# Fitting antibody loops to a mixed hydrophobic and acidic surface

This site asks a binder to cover hydrophobic side chains on a helix and neighbouring strands while accommodating the charged, mostly acidic groups around them. Burying a charge without a partner can cancel the benefit of good packing. The target is a putative pterin-4-alpha-carbinolamine dehydratase from an Actinomycetota bacterium, and the binder is an antibody Fv. All structures and outcomes here are computed predictions, untested by experiment.

Target sequence: MNRISDAAFLTWVANHPDWVREDETIFKTRRGDTFAAAMGFVTGIGVLADTADHHPDIDIRYRDVTVALTTHSEHALTTKDLELAAAIDALP

Starting design: VH: EVQLVESGGGLIQPGGSLRLSCAASGLTLINAKVSWVRQAPGKGLEWVSVIRYKDKTSYADSVKGRFTISRDNSKNTLYLQMNSLRAEDTAVYYCARLDVPFFSWGQGTLVTVSS VL: DIQMTQSPSSLSASVGDRVTITCQASQDIDSSLNWYQQKPGKAPKLLIYDASHLLTGVPSRFSGSGSGTDFTFTISSLQPEDIATYYCQQNKKEPYTFGQGTRLEIK

In silico complex, binder last:
Amino acid sequence: MNRISDAAFLTWVANHPDWVREDETIFKTRRGDTFAAAMGFVTGIGVLADTADHHPDIDIRYRDVTVALTTHSEHALTTKDLELAAAIDALP
Amino acid sequence: EVQLVESGGGLIQPGGSLRLSCAASGLTLINAKVSWVRQAPGKGLEWVSVIRYKDKTSYADSVKGRFTISRDNSKNTLYLQMNSLRAEDTAVYYCARLDVPFFSWGQGTLVTVSS
Amino acid sequence: DIQMTQSPSSLSASVGDRVTITCQASQDIDSSLNWYQQKPGKAPKLLIYDASHLLTGVPSRFSGSGSGTDFTFTISSLQPEDIATYYCQQNKKEPYTFGQGTRLEIK
């Protein structure tokens, strides 16, 4: 688990353009077609998070699911954050 | 390709109100930090406002309390509600994405505040 | 607010000259500084971000350097199409302020 330099983040986000960075946290909102689809997405994130042993903050507003990733123990973005973000992008 | 298209500019009297729109394509506004930047005729660029994550907003001191930035994510459109307009608000208003490495500017819309 | 001071405010140079514009921030912004070119009637165009990173497609005669509070923008060999106004902008901390601009003309 390594802290992410600003340059490494710029390279990564160019390939994951829906993630927005504020300070040491990245965010993405995905709207499900239905509330049930949104909850399915949340469940998929839960499985990925447990597998990675790295857990995002998840905010659910009806069909809008916002995922926030940071590494609290490092007070920084780390490779764990970006790897989980990429895995979340791959969810159906 | 990202396109930002501003509209809603025009001539308005001091004290009046006007709403600017910025229609976005090629990006999803809910996942972007998007700003309004203005330029008075013959003058430099002035950052006006930004909307970001969870619709959190920030404003330049010169417009606080008078302007409101918002967005309609279902229409992928950014707005600037301008109230209590003053002559010094006369400018071309640009909608812009200014977060590295993503940079996009609209063509601008002119707002003229004059008696 | 972080104030950005550009120098000079206007500049005339000959084709082929080396042109230097400076930008000073009122507080440390690390490398969070961008350089824009604006031609009359057009929206600004980004040339350089993060102080020194040239945007893809921008000619190599443009460069930037600096960190902290002092930044330099350079055109190594001025071309006729470089007539424009140039702005620096910090994006370290909101409000993302601009310098007052440098108008560049060809002698």
């Amino acid at each position: 688990m390594n802290r992410i330099s600003d340059a490494a983040f710029l390279t990564w986000v160019a390939n994951h353009p829906d993630w927005v960075r504020e300070d040491e946290t990245i965010f993405k909102t995905r709207r499900g077609d239905t509330f049930a689809a949104a909850m399915g997405f949340v469940t998929g994130i839960g499985v990925l998070a447990d597998t990675a042993d790295h857990h995002p903050d998840i905010d659910i507003r009806y069909r809008d699911v916002t995922v926030a990733l940071t590494t609290h123990s490092e007070h920084a973005l780390t490779t764990k954050d970006l790897e989980l973000a990429a895995a979340i992008d791959a969810l159906p | 390709e990202v396109q930002l298209v501003e509209s809603g500019g025009g001539l308005i009297q001091p004290g009046g109100s006007l709403r600017l729109s910025c229609a976005a394509s090629g990006l999803t506004l809910i996942n972007a930090k998007v700003s309004w930047v203005r330029q008075a005729p013959g003058k430099g660029l002035e950052w006006v406002s930004v909307i970001r994550y969870k619709d959190k907003t920030s404003y330049a001191d010169s417009v606080k309390g008078r302007f409101t930035i918002s967005r309609d994510n279902s229409k992928n459109t950014l707005y600037l509600q301008m109230n209590s307009l003053r002559a010094e608000d006369t400018a071309v208003y640009y909608c812009a994405r200014l977060d590295v490495p993503f940079f996009s500017w609209g063509q601008g819309t002119l707002v003229t505040v004059s008696s | 607010d972080i104030q950005m001071t550009q120098s000079p405010s206007s500049l005339s140079a000959s084709v082929g000259d080396r042109v230097t514009i400076t930008c000073q921030a009122s507080q440390d912004i690390d490398s969070s500084l961008n350089w824009y070119q604006q031609k009359p009637g057009k929206a600004p165009k980004l040339l350089i971000y993060d102080a020194s990173h040239l945007l893809t497609g921008v000619p190599s005669r443009f460069s930037g350097s600096g960190s902290g509070t002092d930044f330099t923008f350079t055109i190594s060999s001025l071309q006729p199409e470089d007539i424009a106004t140039y702005y620096c902008q910090q994006n370290k901390k909101e409000p993302y302020t601009f310098g007052q601009g440098t108008r560049l003309e060809i002698k």

Numbering is sequential along each chain, with no antibody numbering scheme applied. Binder residues are marked VH or VL. Each step mutates the parent sequence, meaning the best design so far, and is compared with it.

## CDR-H1 and CDR-H2 along the target's strands

Step 1. VH I30 rests on target T29, and VH Y53 on target F27 and T66. What follows from I to T at position 30 together with Y to V at position 53?

Result: The pair is expected to hurt badly. No reliable binding geometry emerges, so new contacts cannot be assigned. Both side chains shrink, which may cost packing at either position.

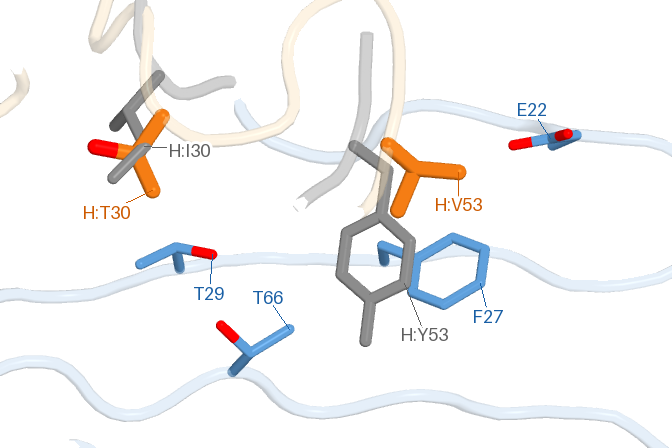
VH I to T at position 30 and Y to V at position 53, with old side chains gray, new ones orange, and target E22, F27, T29 and T66 blue. These views use one predicted model apiece and draw its polar contacts as dashes; some don't hold up in repeat predictions, and the text doesn't count them.

Step 2. VH K56 has no consistent contact with the target. Does K to R at position 56 matter?

Result: This mutation is expected to hurt greatly, and the Fv's placement becomes uncertain. The charge is conserved, and the contacts offer no explanation.

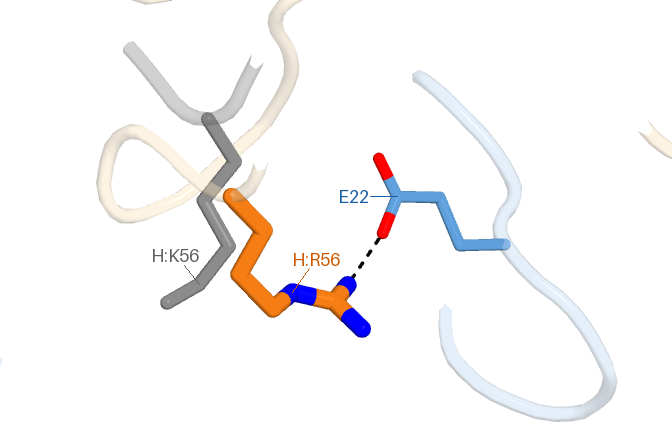
VH K to R at position 56, with target E22.

Step 3. VH I30 lies against target T29, while VH R52 grazes target E22. How do I to W at position 30 and R to N at position 52 fare?

Result: Together they are expected to hurt severely, leaving no dependable model of the complex. Tryptophan may be too bulky, or losing a positive charge near target E22 may matter.

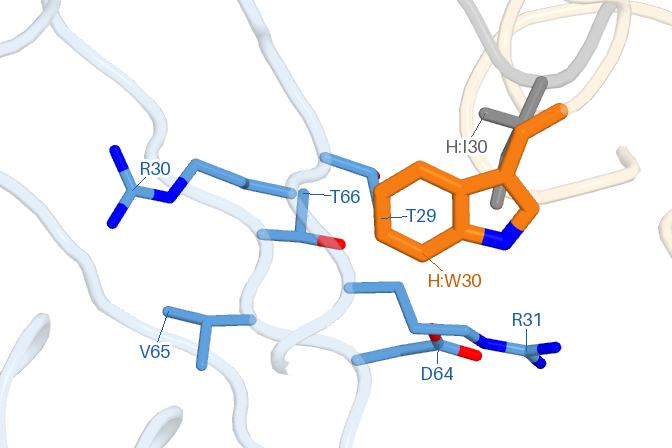
VH I to W at position 30, overlaid on the parent's pose beside target T29, R31, D64 and T66.

Step 4. VH A32 only brushes target V20. What does A to Q at position 32 do?

Result: Glutamine is expected to hurt a great deal. The binding mode is unresolved, but a plausible inference is that this spot lacks room for a long polar side chain.

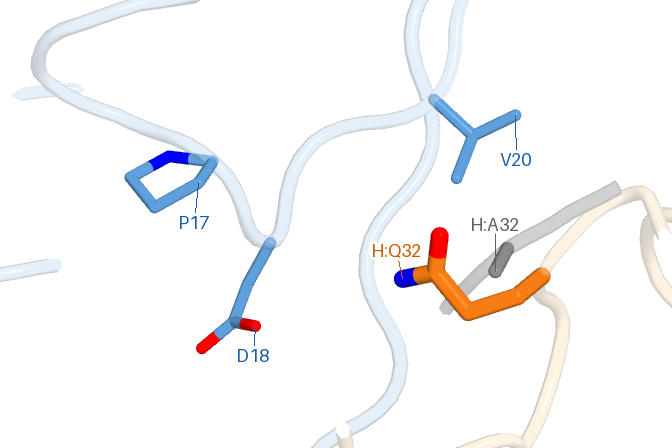
VH A to Q at position 32, overlaid on the parent's pose with target P17, D18 and V20.

Step 5. VH K54 sits against target D59. What is the effect of K to R at position 54?

Result: The exchange is expected to hurt, and the Fv can no longer be placed with confidence. Arginine's broader charged group may fit less well, despite the nearby acid.

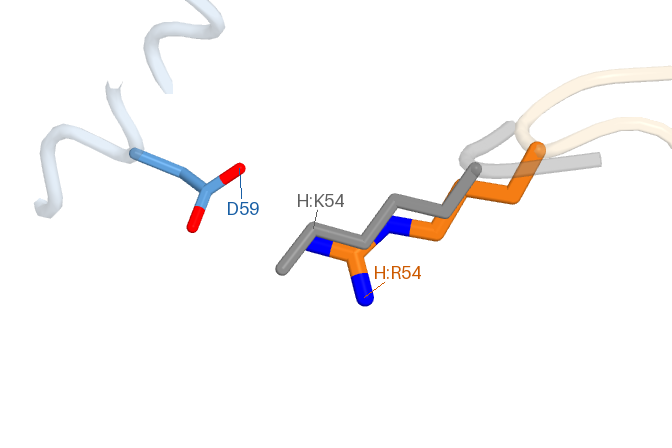
VH K to R at position 54, with target D59.

Step 6. VH I30 meets target T29, and VH Y53 meets target F27 and T66. What about I to A at position 30 with Y to F at position 53?

Result: This combination is expected to hurt substantially and yields no trustworthy arrangement. The aromatic ring survives, so the cost may lie in the shortened side chain, the missing hydroxyl or both.

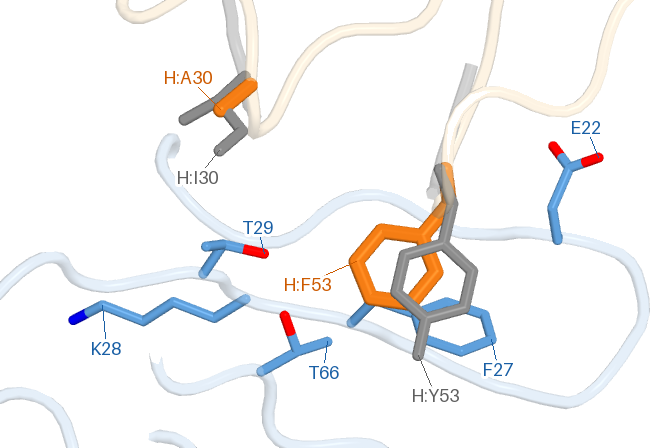
VH I to A at position 30 and Y to F at position 53, with target E22, F27, T29 and T66.

## CDR-H3 and the surrounding loops

Step 7. Neither VH D99 nor VL L55 touches the target steadily. What comes of D to Q at VH position 99 plus L to Q at VL position 55?

Result: Little difference is expected, so the starting design remains the parent sequence. VH Q99 reaches target V20 and VL D50 meets target L10, while VL Q55 finds no steady partner. Meanwhile VH N31 loses target D18, and VH K33 loses target V20. The gains and losses may cancel.

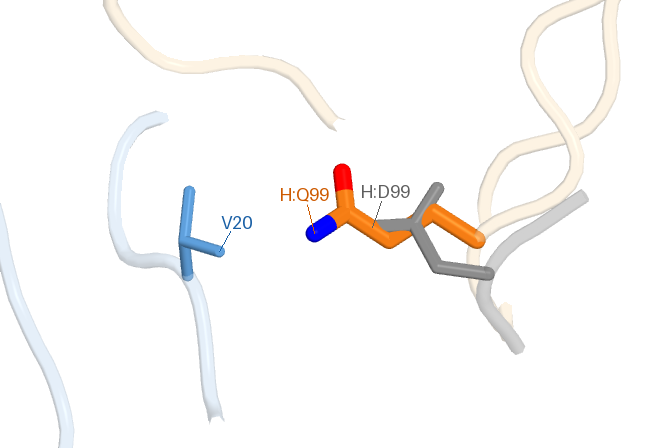
VH D to Q at position 99, with target V20.

Step 8. VH Y53 covers target F27 and T66, and VH P101 lies on the target's helix at L10 and V13. How does the design respond to Y to M at position 53 and P to F at position 101?

Result: These mutations are expected to hurt, with a geometry too uncertain to interpret. Removing proline may loosen CDR-H3, though the methionine could also be responsible.

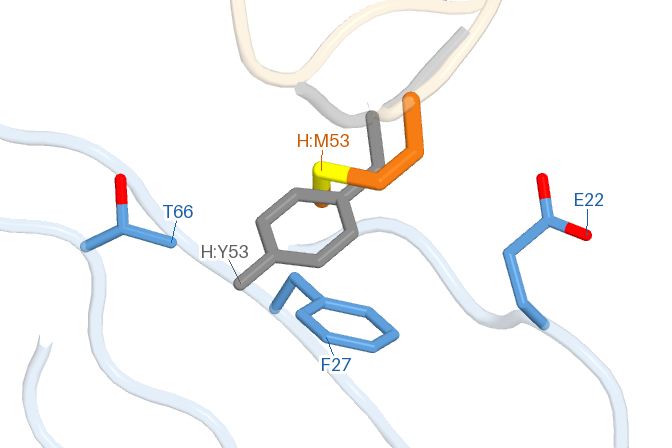
VH Y to M at position 53, with target E22, F27 and T66.

Step 9. VH V100 contacts target L10, and VH F102 contacts target V13 and P17. What happens with V to L at position 100 and F to S at position 102?

Result: The two are expected to hurt heavily, and no convincing complex is predicted. Serine probably cannot cover the hydrophobic patch as phenylalanine does, but leucine's share is unknown.

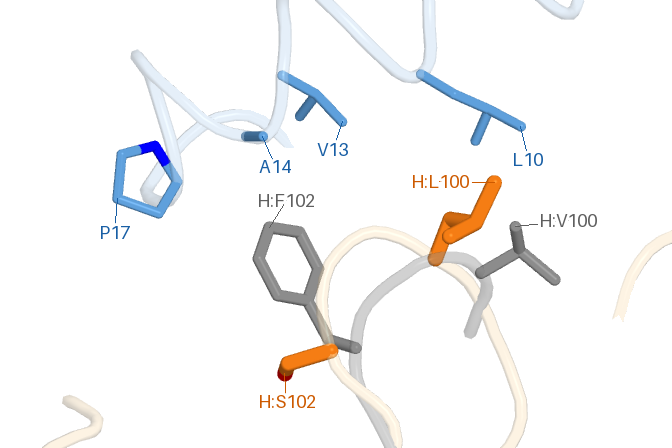
VH V to L at position 100 and F to S at position 102, overlaid on the parent's pose with target L10, V13 and P17.

## The loops facing the target's sheet and its edge

Step 10. VH N31 touches target D18 and hydrogen-bonds to the backbone of target T29, while VH K33 leans on target V20. What do N to F at position 31 and K to R at position 33 bring?

Result: They are expected to hurt badly, and the Fv's orientation is in doubt. Phenylalanine's side chain cannot make asparagine's hydrogen bonds, which is one possible cause. Crowding by arginine is another.

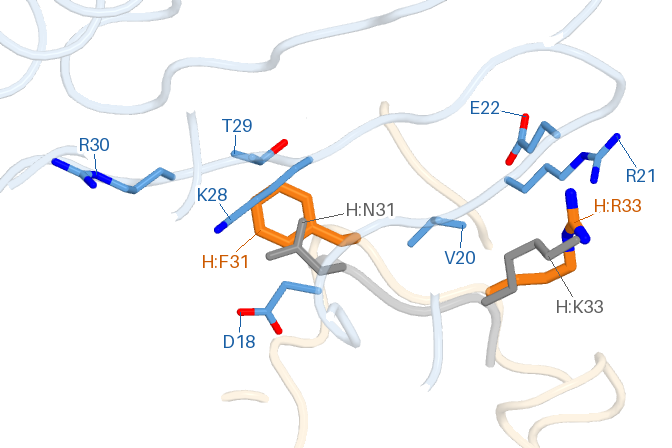
VH N to F at position 31 and K to R at position 33, overlaid on the parent's pose with target D18, V20, E22 and T29.

Step 11. VH K54 contacts target D59. How does K to L at position 54 fare?

Result: Leucine is expected to help, and it enters the parent sequence. It packs against both D59 and T66 of the target, while VH Y53 gives up T66. Target E22 gains a salt bridge with VH K33, although the like-charged VL E94 also comes close. Since leucine outdoes both lysine and arginine, this spot may prefer an uncharged side chain, perhaps because target R61 is nearby.

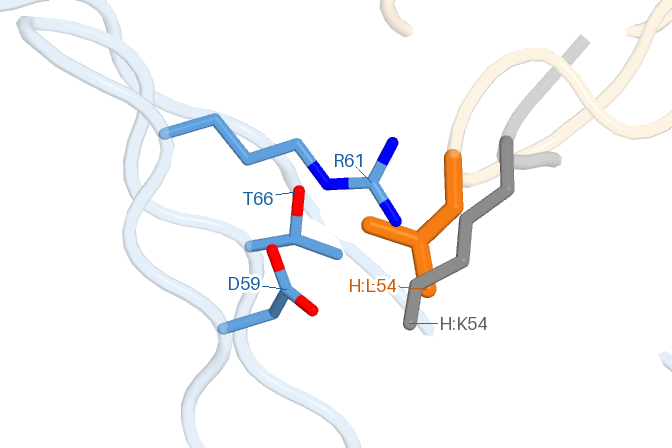
VH K to L at position 54, with target D59, R61 and T66.

Step 12. VH Y53 now rests on target E22 and F27, and VH L54 on target D59 and T66. What follows from Y to I at position 53 with L to H at position 54?

Result: The pair is expected to be about neutral and is not kept. VH I53 retains tyrosine's partners, while VH H54 shifts to target F27. VH N31 adds target K28, and VL E94 no longer sits close to target E22. Position 53 apparently can do without a ring, though opposing effects could be hidden.

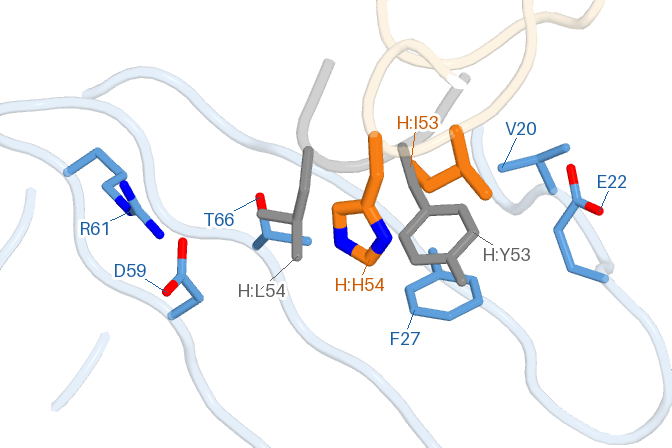
VH Y to I at position 53 and L to H at position 54, with target E22, F27, D59 and T66.

Step 13. VH R97 makes only glancing contact with target P17. What does R to L at position 97 do?

Result: Losing this arginine is expected to hurt severely, and no clear binding mode remains. So slight a contact hardly explains that. The residue may instead support the shape of CDR-H3 from its base.

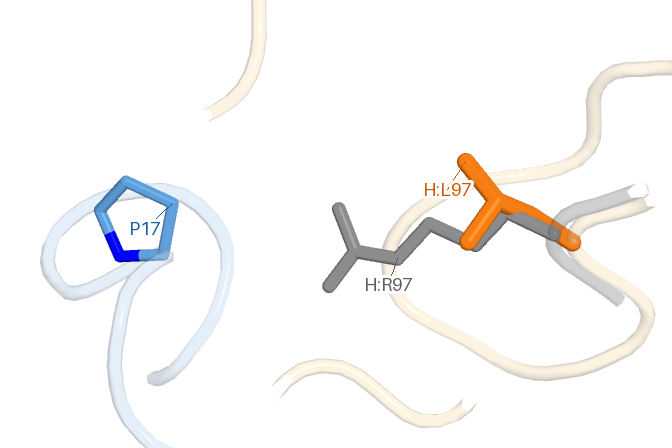
VH R to L at position 97, overlaid on the parent's pose with target P17.

Step 14. VH N31 touches target D18 and T29, hydrogen-bonding to the latter's backbone, and VH Y53 touches target E22 and F27. What about N to L at position 31 and Y to D at position 53?

Result: In combination they are expected to hurt greatly, with no reliable structure to inspect. Leucine lacks a hydrogen-bonding side chain, and aspartate would put negative charge near target E22. Either could account for the loss.

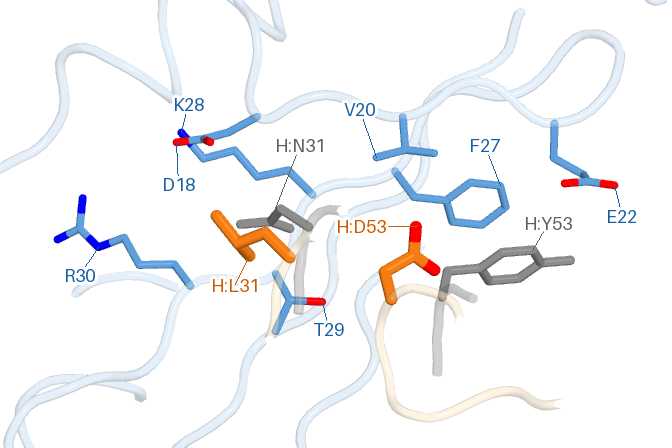
VH N to L at position 31 and Y to D at position 53, overlaid on the parent's pose with target D18, E22, F27 and T29.

## CDR-H2 and the rim of the interface

Step 15. VH Y53 lies against target E22 and F27, whereas VL S32 has no steady target partner. What is the effect of Y to I at VH position 53 with S to K at VL position 32?

Result: These mutations are expected to help, and both join the parent sequence. VH I53 settles on target F27 and T66, and VL K32 forms a salt bridge with target D6. VH N31 gains target K28. At target E22, VH K33 trades its salt bridge for packing, and the close approach of VL E94 disappears. The new charge pair is a plausible contributor, but neither mutation is tested alone.

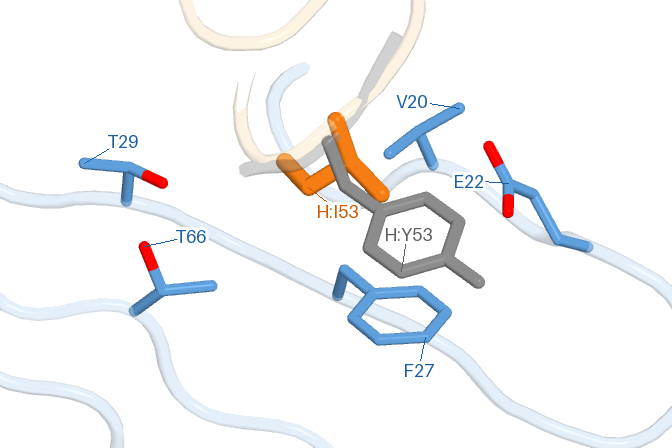
VH Y to I at position 53, with target E22, F27 and T66.

Step 16. VH S58 makes no lasting contact with the target. Does S to K at position 58 matter?

Result: Essentially no change is expected, and the parent sequence stands. The lysine finds no steady partner either, probably because it lies too far from the target.

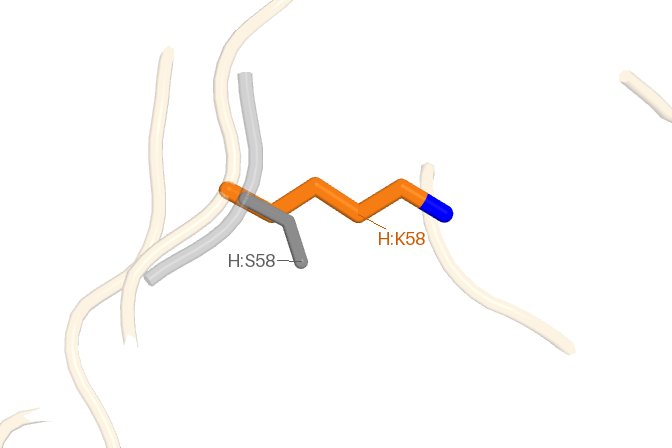
VH S to K at position 58, with no target residue near enough to draw.

## The interface as a whole

The best design comes from step 15. It carries Y to I at VH position 53, K to L at VH position 54 and S to K at VL position 32. It is predicted to be far better than the start, with moderate confidence in its modelled interface.

Final design: VH: EVQLVESGGGLIQPGGSLRLSCAASGLTLINAKVSWVRQAPGKGLEWVSVIRILDKTSYADSVKGRFTISRDNSKNTLYLQMNSLRAEDTAVYYCARLDVPFFSWGQGTLVTVSS VL: DIQMTQSPSSLSASVGDRVTITCQASQDIDSKLNWYQQKPGKAPKLLIYDASHLLTGVPSRFSGSGSGTDFTFTISSLQPEDIATYYCQQNKKEPYTFGQGTRLEIK

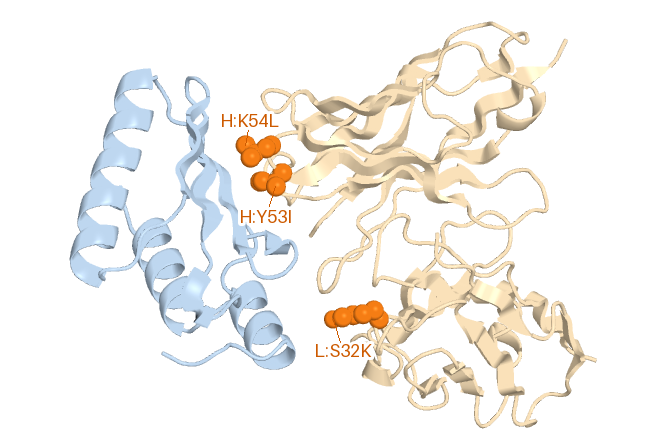
The final complex, with the target pale blue, the binder pale orange and side chains that differ from the start as orange spheres.

The predictions favor hydrophobic cover in two places. VH V100, P101 and F102 lie over target L10, V13 and P17, while the aliphatic VH I53 and L54 cover target F27, T66 and D59. Along the strands, the favored design keeps the branched VH I30 on target T29, the small amide VH N31 bonded to that residue's backbone, and the long VH K33 across target V20 and E22. Support for most of these choices comes from paired mutations, so individual requirements remain inferences.

Positive charge appears useful where it makes a defined pair, as VL K32 does with target D6, but it is disfavored at VH position 54 and adds nothing evident at VH position 58. The predictions also argue against glutamine in place of the small VH A32 and, less directly, against an acid at VH position 53 or a nonpolar residue at VH position 31. They favor keeping VH K56 and R97 too, since replacing a residue with little or no target contact can still carry a large predicted cost.